# A Nanobody Interface with a DUF3630 Protein

The target was a DUF3630 domain-containing protein from Chitinophagaceae.

Target sequence: MKPFEYSTFTETVISEDGNLQDFYRLANVLSKTRHVHLMSKEDDAIVVEWHYKYRGDALSLQYSVYNGVTLLYNGKDKKNADKIAGRLRNG

Starting nanobody, numbered sequentially along its chain: EVQLVESGGGQVETGGSLRLSCQASGSVSSIYLMAWFRQRPGKEREFVATIYIRSGRTTYGSSVKGRFTISRDNAKSTVYLQMNSLKPEDTAVYYCYAKSLGSSSWGQGTQVTVSS

Structure prediction before any mutation:
């Protein structure tokens, strides 16, 4: 049985103590980033997630009161995720 | 679809320990985060702990930090909650939670009862 070994998402902490307003600000930064396109929004009782495409790769911004603001990336080139994370941390 | 089965609940005296398990099955490769929540009778479900599956990064609720430890065994698709120094206020049904992009799943819960 190999269930968790095949998880393809990497997570990068953007703000451990970020609040919901930080999430919306950072989501807006992502929406204005070159080659980043907002695809959908999800909000459940536990997390808020906005789903993007970045150069064809899946990229999501997640918020929860428990984990702050986290970037999730499902693509081949981790340098792309690191670049976006740097932009979000400095914005 | 993801299915979650909790086990390890039971009755224990104040100061005691229990270890809960939550085994995931189904579309488990899409899970990026698992968590424990709990619900006392007549109260809303409250956060206990989370773990990011790939990195192992954890967070805890303030009332359990230092006493409870969440961990994972990725080969078994299982997360654990080690509960030490248990108190009567820890009495609750404990629920496992799994989050994938676009979906989430809850287990059926396992009862933990801490007696004086």
């Amino acid at each position: 049985m190999k269930p968790f070994e095949y998880s393809t998402f990497t997570e990068t902490v953007i703000s451990e103590d970020g609040n919901l307003q930080d999430f919306y600000r950072l989501a807006n930064v992502l929406s204005k980033t070159r080659h980043v396109h907002l695809m959908s929004k999800e909000d459940d009782a536990i997390v808020v997630e906005w789903h993007y495409k970045y150069r064809g790769d899946a990229l999501s911004l997640q918020y929860s009161v428990y984990n702050g603001v986290t970037l999730l990336y499902n693509g081949k080139d981790k340098k792309n995720a690191d670049k976006i994370a740097g932009r979000l941390r400095n914005g | 679809e993801v299915q979650l089965v909790e086990s390890g609940g039971g009755q224990v005296e104040t100061g005691g320990s229990l270890r809960l398990s939550c085994q995931a099955s189904g579309s488990v490769s899409s899970i990026y985060l698992m968590a424990w929540f709990r619900q006392r009778p007549g109260k809303e479900r409250e956060f206990v702990a989370t773990i990011y599956i790939r990195s192992g990064r954890t967070t805890y609720g303030s009332s359990v930090k230092g006493r409870f430890t969440i961990s994972r065994d990725n080969a078994k698709s299982t997360v654990y909650l080690q509960m030490n120094s248990l108190k009567p206020e820890d009495t609750a049904v404990y629920y496992c939670y799994a989050k994938s992009l676009g979906s989430s799943s809850w287990g059926q819960g396992t009862q933990v009862t801490v007696s004086s």

Every structure and binding effect described here was predicted by computation, not measured.

## CDR2 and the target's strands

Binding to the target under Y52Q/R57G/Y97I was predicted to be impaired, so the starting design remained the current lead. The binder's Tyr52 had hydrogen-bonded to target Gln62 and Thr70, its Arg57 had reached target Val13 and Thr70, and its Tyr97, in CDR3, had rested on target Ile46. The variant could not be placed reliably on the target. Shortening these side chains plausibly removed useful surface, but no single substitution could be blamed.

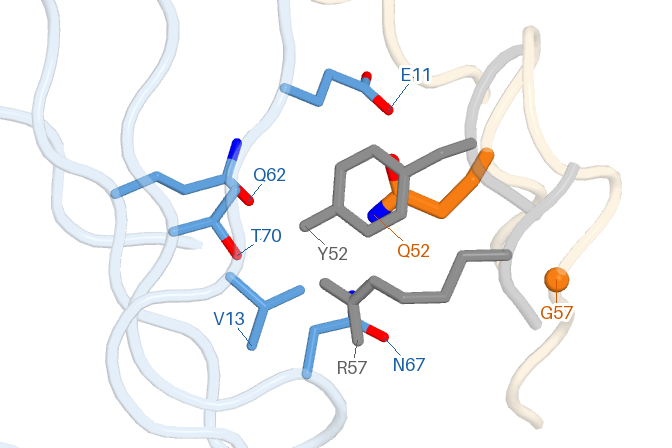
Y52Q and R57G near target Glu11, Val13, Gln62, Asn67 and Thr70, with old side chains in gray, new ones in orange and target residues in blue. In every panel, a dashed line is a polar contact in that particular model; some don't hold up in repeat predictions, and the text doesn't count them.

## CDR1 and the target's N-terminal segment

Next came the binder carrying M34V, which roughly matched the current lead in predicted binding and was not kept. Met34 of CDR1 had packed against target Phe4, whereas the shorter valine made no lasting contact. The binder's framework Val79 now touched Phe4, which may have compensated.

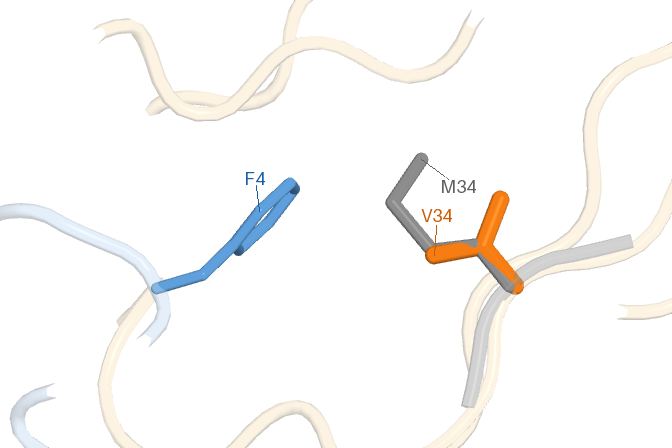
M34V beside target Phe4.

The binder bearing S29T/S30R/G102V was expected to stick to the target less well than the current lead and was dropped. In CDR1, Ser29 had leaned on target Tyr6, but threonine only grazed that region, and Arg30 found no stable partner. In CDR3, the backbone hydrogen bond from position 102 to target Glu42 disappeared, as did the packing of Leu101 on target His51. A branched valine may have distorted that loop, although its effect was not isolated.

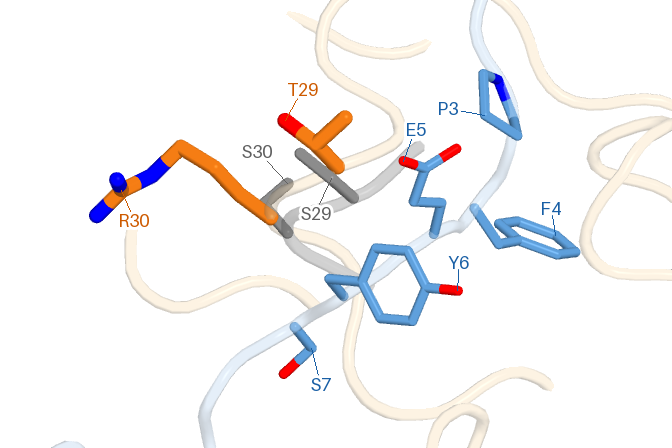
S29T and S30R along the target segment from Pro3 to Ser7.

Under S29A, modelled binding was essentially preserved, and the current lead stood. Alanine only brushed target Tyr6 and Ser7, where the binder's serine had packed on Tyr6. Neither that packing nor the serine hydroxyl seemed to contribute much.

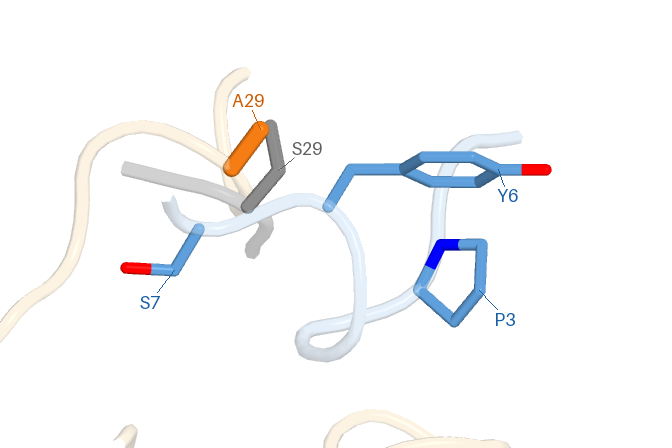
S29A near target Pro3, Tyr6 and Ser7.

## The acidic patch and the surrounding loops

The variant carrying K99N underperformed the current lead in computed binding and was set aside. Lys99 of CDR3 had formed salt bridges with target Glu42 and Glu49 while lying against target Val47. Asparagine, shorter and neutral, managed only a hydrogen bond to Glu49. The binder's Leu101 and Gly102 also lost their contacts with target His51 and Glu42, suggesting that lysine both complemented the acidic patch and held its own loop in place.

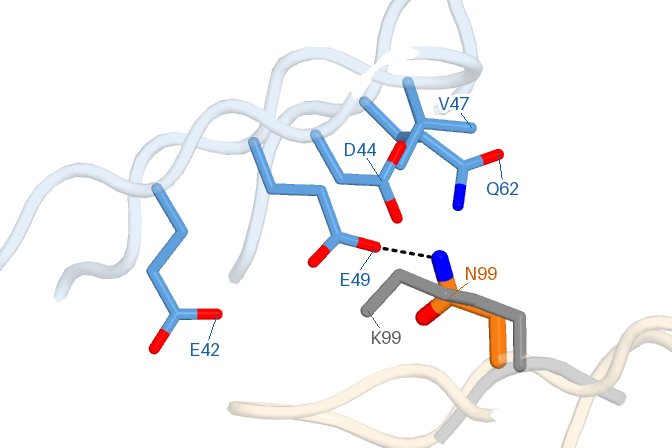
K99N among target Glu42, Asp44, Val47, Glu49 and Gln62.

The binder bearing S30G was predicted to hold the target about as well as the current lead and was not adopted. Ser30 of CDR1 had only skimmed target Phe9, so there was little to lose when glycine made no regular contact. A hydrogen bond from binder Arg54 to the backbone of target Ser7 also vanished without evident cost.

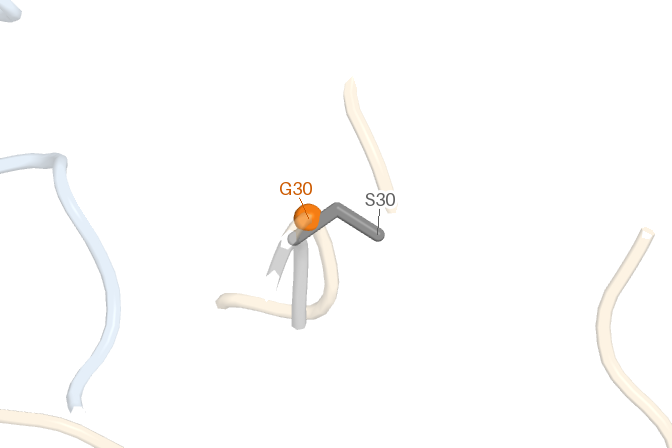
S30G, with no target residue close enough to be drawn.

Predicted binding under Y32R/S55T/L101R was severely impaired, and the variant was discarded. The binder's Tyr32 had nestled against target Phe9, Gln62 and Leu72 and hydrogen-bonded to Glu49 and Gln62. Its Ser55 had bonded to target Glu11, and its Leu101 had covered target Phe9 and His51. No dependable arrangement emerged for the new complex. The arginines may have suited the nonpolar surface around Phe9 poorly despite the acids nearby, though a cost from S55T could not be excluded.

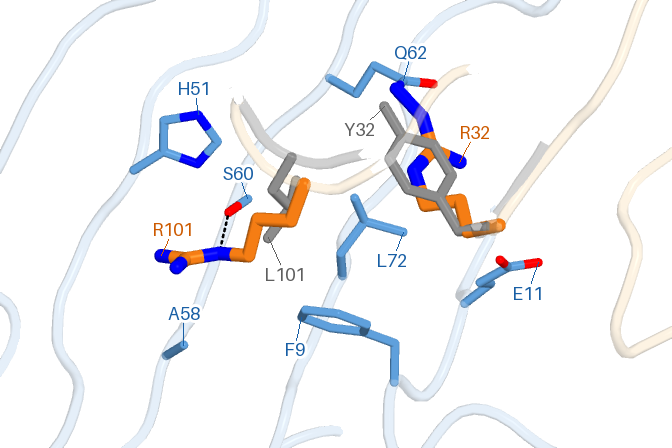
L101R and Y32R near target Phe9, His51, Gln62 and Leu72.

Then came the binder carrying S29N/T50D/Y97F, which about equalled the current lead in modelled binding and did not replace it. Each new side chain took over the old role: Asn29 lay against target Tyr6, Asp50 hydrogen-bonded to target Asn67, and Phe97 covered target Ile46. Binder Tyr52 lost its hydrogen bond to target Thr70. At binder position 97, an aromatic ring without the hydroxyl appeared sufficient in this setting.

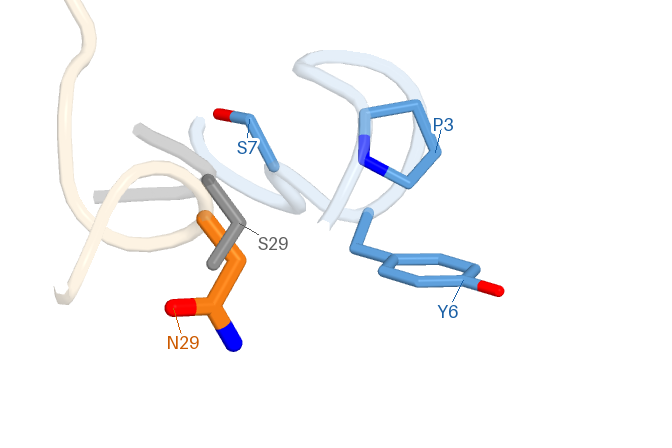
S29N beside target Pro3, Tyr6 and Ser7.

The binder bearing Y32P/K99Y/S104D was expected to stick far less well than the current lead and was rejected. Its position on the target was too uncertain to read contacts from. Proline removed the ring and hydroxyl of binder Tyr32, tyrosine removed the charge of binder Lys99, and aspartate put an acid where the binder had brushed target Asp44. Lost packing, lost salt bridges and charge repulsion were all plausible causes.

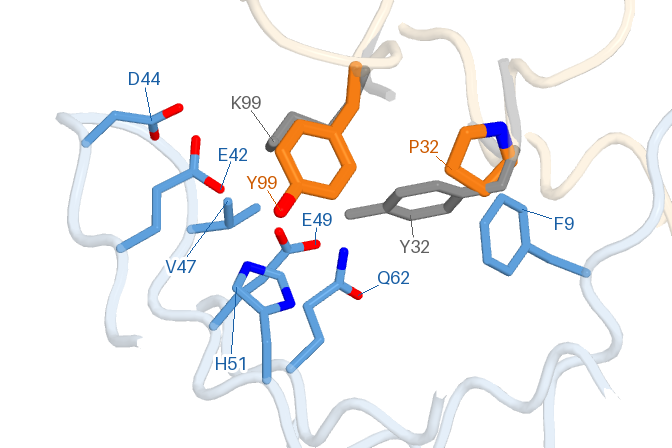
K99Y and Y32P, with the variant laid onto the earlier design's pose, near target Phe9, Glu42, Asp44 and Glu49.

## The base of CDR1 and the central contacts

Under L33M/M34V/S103I, predicted binding was greatly improved, and this variant became the current lead. The new side chains made only glancing contacts: Met33 with target Val47, Gln62 and Asn67, Val34 with target Phe4, and Ile103 with target Glu42. Elsewhere, the backbones of binder Ile31 and Arg54 gained hydrogen bonds to target Ser7 and Glu11, respectively, and binder Tyr32 traded its contacts with target Gln62 for packing on Glu49.

The substitutions may therefore have worked by reseating the loops. Since M34V alone had been neutral, the gain presumably required at least one of its companions.

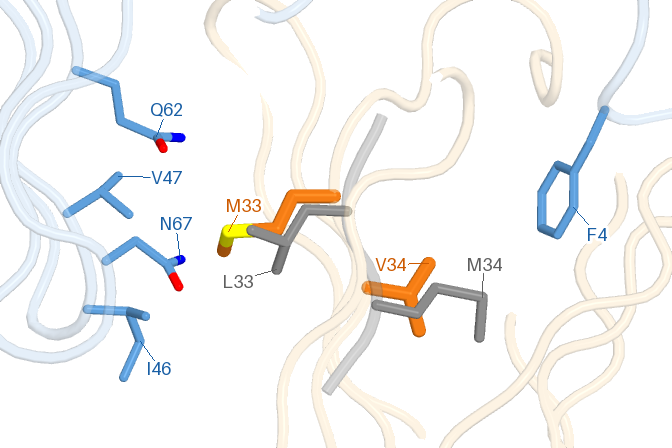
L33M and M34V near target Phe4, Ile46, Val47, Gln62 and Asn67.

The variant carrying V28I/S29R/K99R fell far short of the current lead in computed binding and was dropped. Binder Arg99 kept the salt bridges to target Glu42 and Glu49 and added one to Asp44. However, binder Ile28 and Arg29 only grazed the target's N-terminal segment, where their predecessors had packed. The binder's Tyr52 also lost target Thr70, and its Tyr32 stopped packing on Glu49. An extra salt bridge apparently could not offset this loosening, whichever substitution caused it.

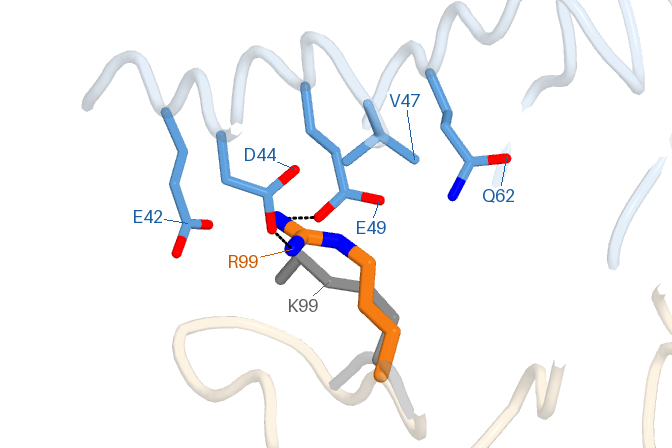
K99R among target Glu42, Asp44, Val47, Glu49 and Gln62.

The binder bearing Y52A/Y97N/G102P was predicted to grip the target much more weakly than the current lead, which stayed in place. No trustworthy model of the complex was obtained. Alanine could not reproduce the hydrogen bonds from binder Tyr52 to target Gln62, Asn67 and Thr70, and asparagine lacked the ring that had covered target Ile46. Proline, having no backbone NH, probably also prevented the bond from position 102 to target Glu42. Any of these losses could have contributed.

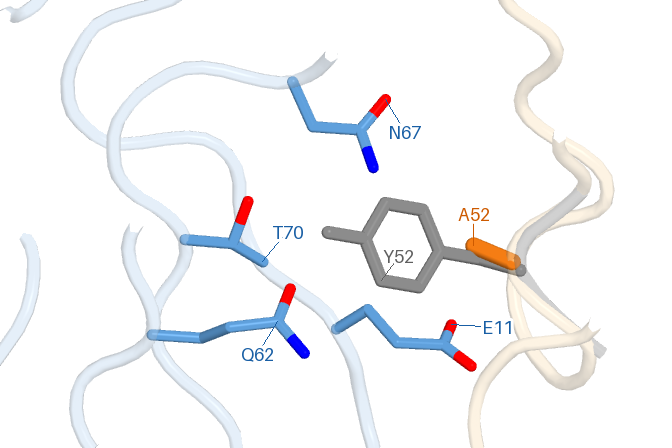
Y52A, with the variant laid onto the earlier design's pose, near target Glu11, Gln62, Asn67 and Thr70.

## CDR3 and the aromatic contacts

Modelled binding under L101P/G102A/S104N was improved, making this variant the current lead. Binder Leu101 had rested on target His51, whereas Pro101 lay against target Phe9. Ala102 showed no steady counterpart to glycine's backbone bond with target Glu42, and Asn104 kept serine's hydrogen bond to target Asp44. Binder Ile31 lost its bond to target Ser7. The contacts alone did not explain the gain, but proline and alanine restrict the backbone more than the residues they replaced and may have steadied CDR3.

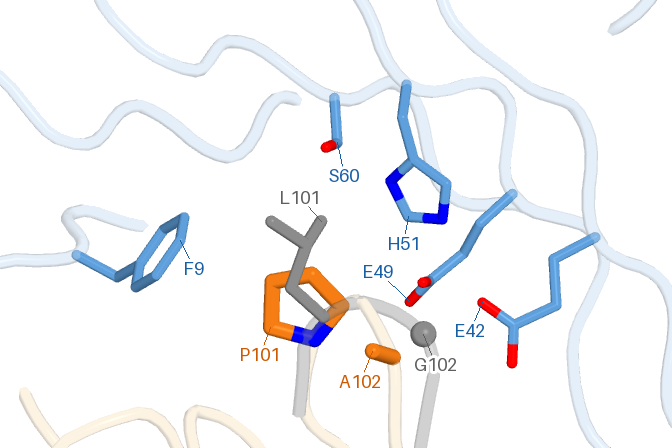
L101P and G102A near target Phe9, Glu42, Glu49, His51 and Ser60.

Next was the binder carrying Y32F/Y52S/Y97V, which greatly underperformed the current lead in predicted binding and was not kept. It had no reliable placement on the target. Phenylalanine lacked the hydroxyl that had bonded to target Glu49, serine lacked the reach of binder Tyr52, and valine could not both cover target Ile46 and bond to Asp44. Binder positions 52 and 97 had again lost their rings together, so their individual importance remained unresolved.

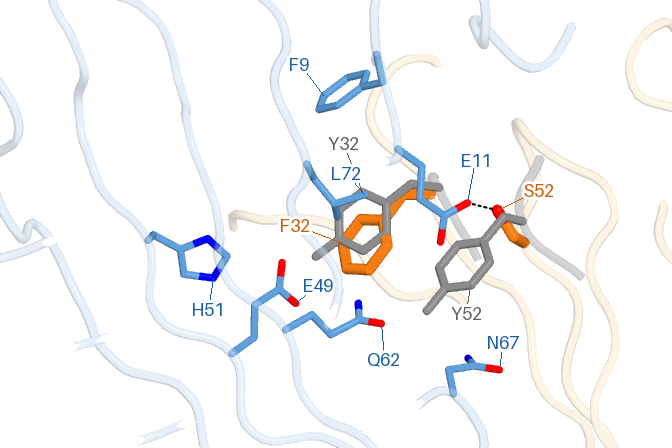
Y32F and Y52S near target Phe9, Glu11, Glu49, Gln62, Asn67 and Leu72.

The binder bearing N104S was expected to stick better than the current lead and took its place. This substitution restored the original serine in CDR3. Both side chains hydrogen-bonded to target Asp44, so the contacts offered no explanation, though the smaller one may have fitted more easily. The result suggested that the preceding gain had come from L101P, G102A or both, in spite of S104N.

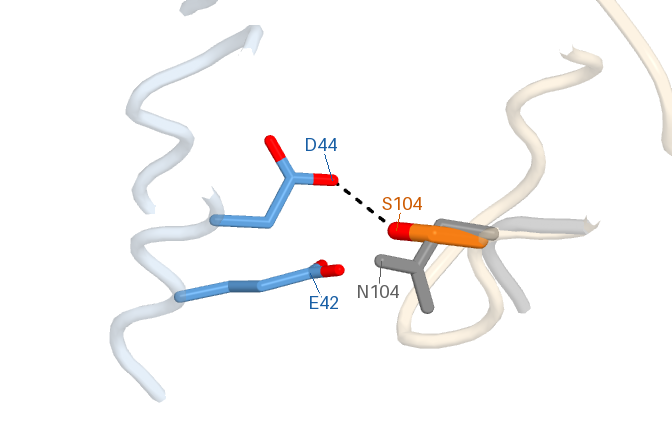
N104S beside target Glu42 and Asp44.

Computed binding under V28T/R54G/P101L was strongly impaired, and the current lead was retained. Binder Thr28 still touched target Phe4 but exchanged packing on Pro3 for a hydrogen bond to the backbone of Lys2. Binder Gly54 kept the backbone bond to target Glu11, while losing both arginine's bond to target Ser7 and its proximity to the like-charged target Lys78. Leu101, like proline, met target Phe9. The binder's Thr59 and Asn74 also loosened from target Tyr66 and Glu5. This variant alone could not show which substitution mattered.

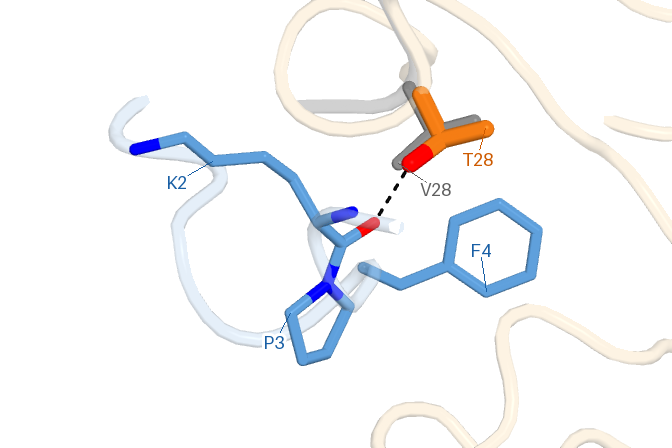
V28T beside target Lys2, Pro3 and Phe4.

The variant carrying only P101L fell far below the current lead in predicted binding and was discarded. Both side chains lay against target Phe9, so the contacts did not account for the loss. Leucine had served in earlier leads beside Gly102, but the loop containing Ala102 may have depended on proline's constrained backbone. P101L was also enough to explain the previous variant's decline, leaving the effects of V28T and R54G unknown.

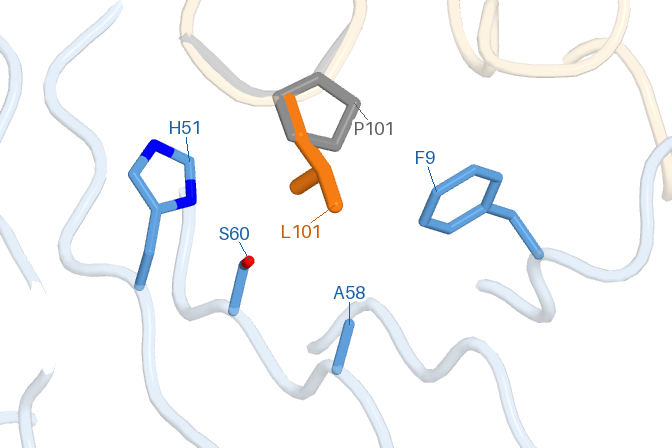
P101L near target Phe9, His51, Ala58 and Ser60.

## The whole interface

The best design was the N104S variant, which differed from the start by L33M/M34V/L101P/G102A/S103I. It was predicted to bind far better than the starting nanobody, and its interface was modelled with confidence.

Final sequence: EVQLVESGGGQVETGGSLRLSCQASGSVSSIYMVAWFRQRPGKEREFVATIYIRSGRTTYGSSVKGRFTISRDNAKSTVYLQMNSLKPEDTAVYYCYAKSPAISSWGQGTQVTVSS

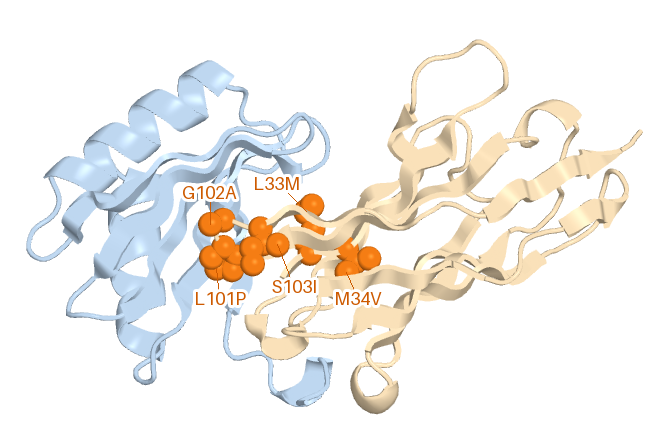
The whole final complex, with the target in pale blue, the binder in pale orange and the side chains that differ from the start as orange spheres.

The predictions favored aromatic side chains at the binder's main contacts: Tyr32 against target Phe9, Glu49 and Leu72, Tyr52 among target Gln62, Asn67 and Thr70, and a ring at position 97 over target Ile46. That evidence came from combined substitutions. Single substitutions supported the binder's long, positive Lys99 between target Glu42 and Glu49, its rigid Pro101 against target Phe9, and its small, polar Ser104 beside target Asp44.

The favored binder also surrounded target Phe4 with Ala24, Val28, Ile31, Ile53, Asn74 and Ser77, and met target Tyr66 with framework Phe37 and Phe47. Its Met33, Val34 and Ile103 helped as a group despite little direct contact, while positions 29 and 30 tolerated small replacements.

The predictions argued against removing the charge at binder position 99, stripping several tyrosines at once, or returning Pro101 to leucine beside Ala102. They also gave no support to adding arginine merely because the target had an acidic patch, since every variant that introduced one was predicted to bind less well.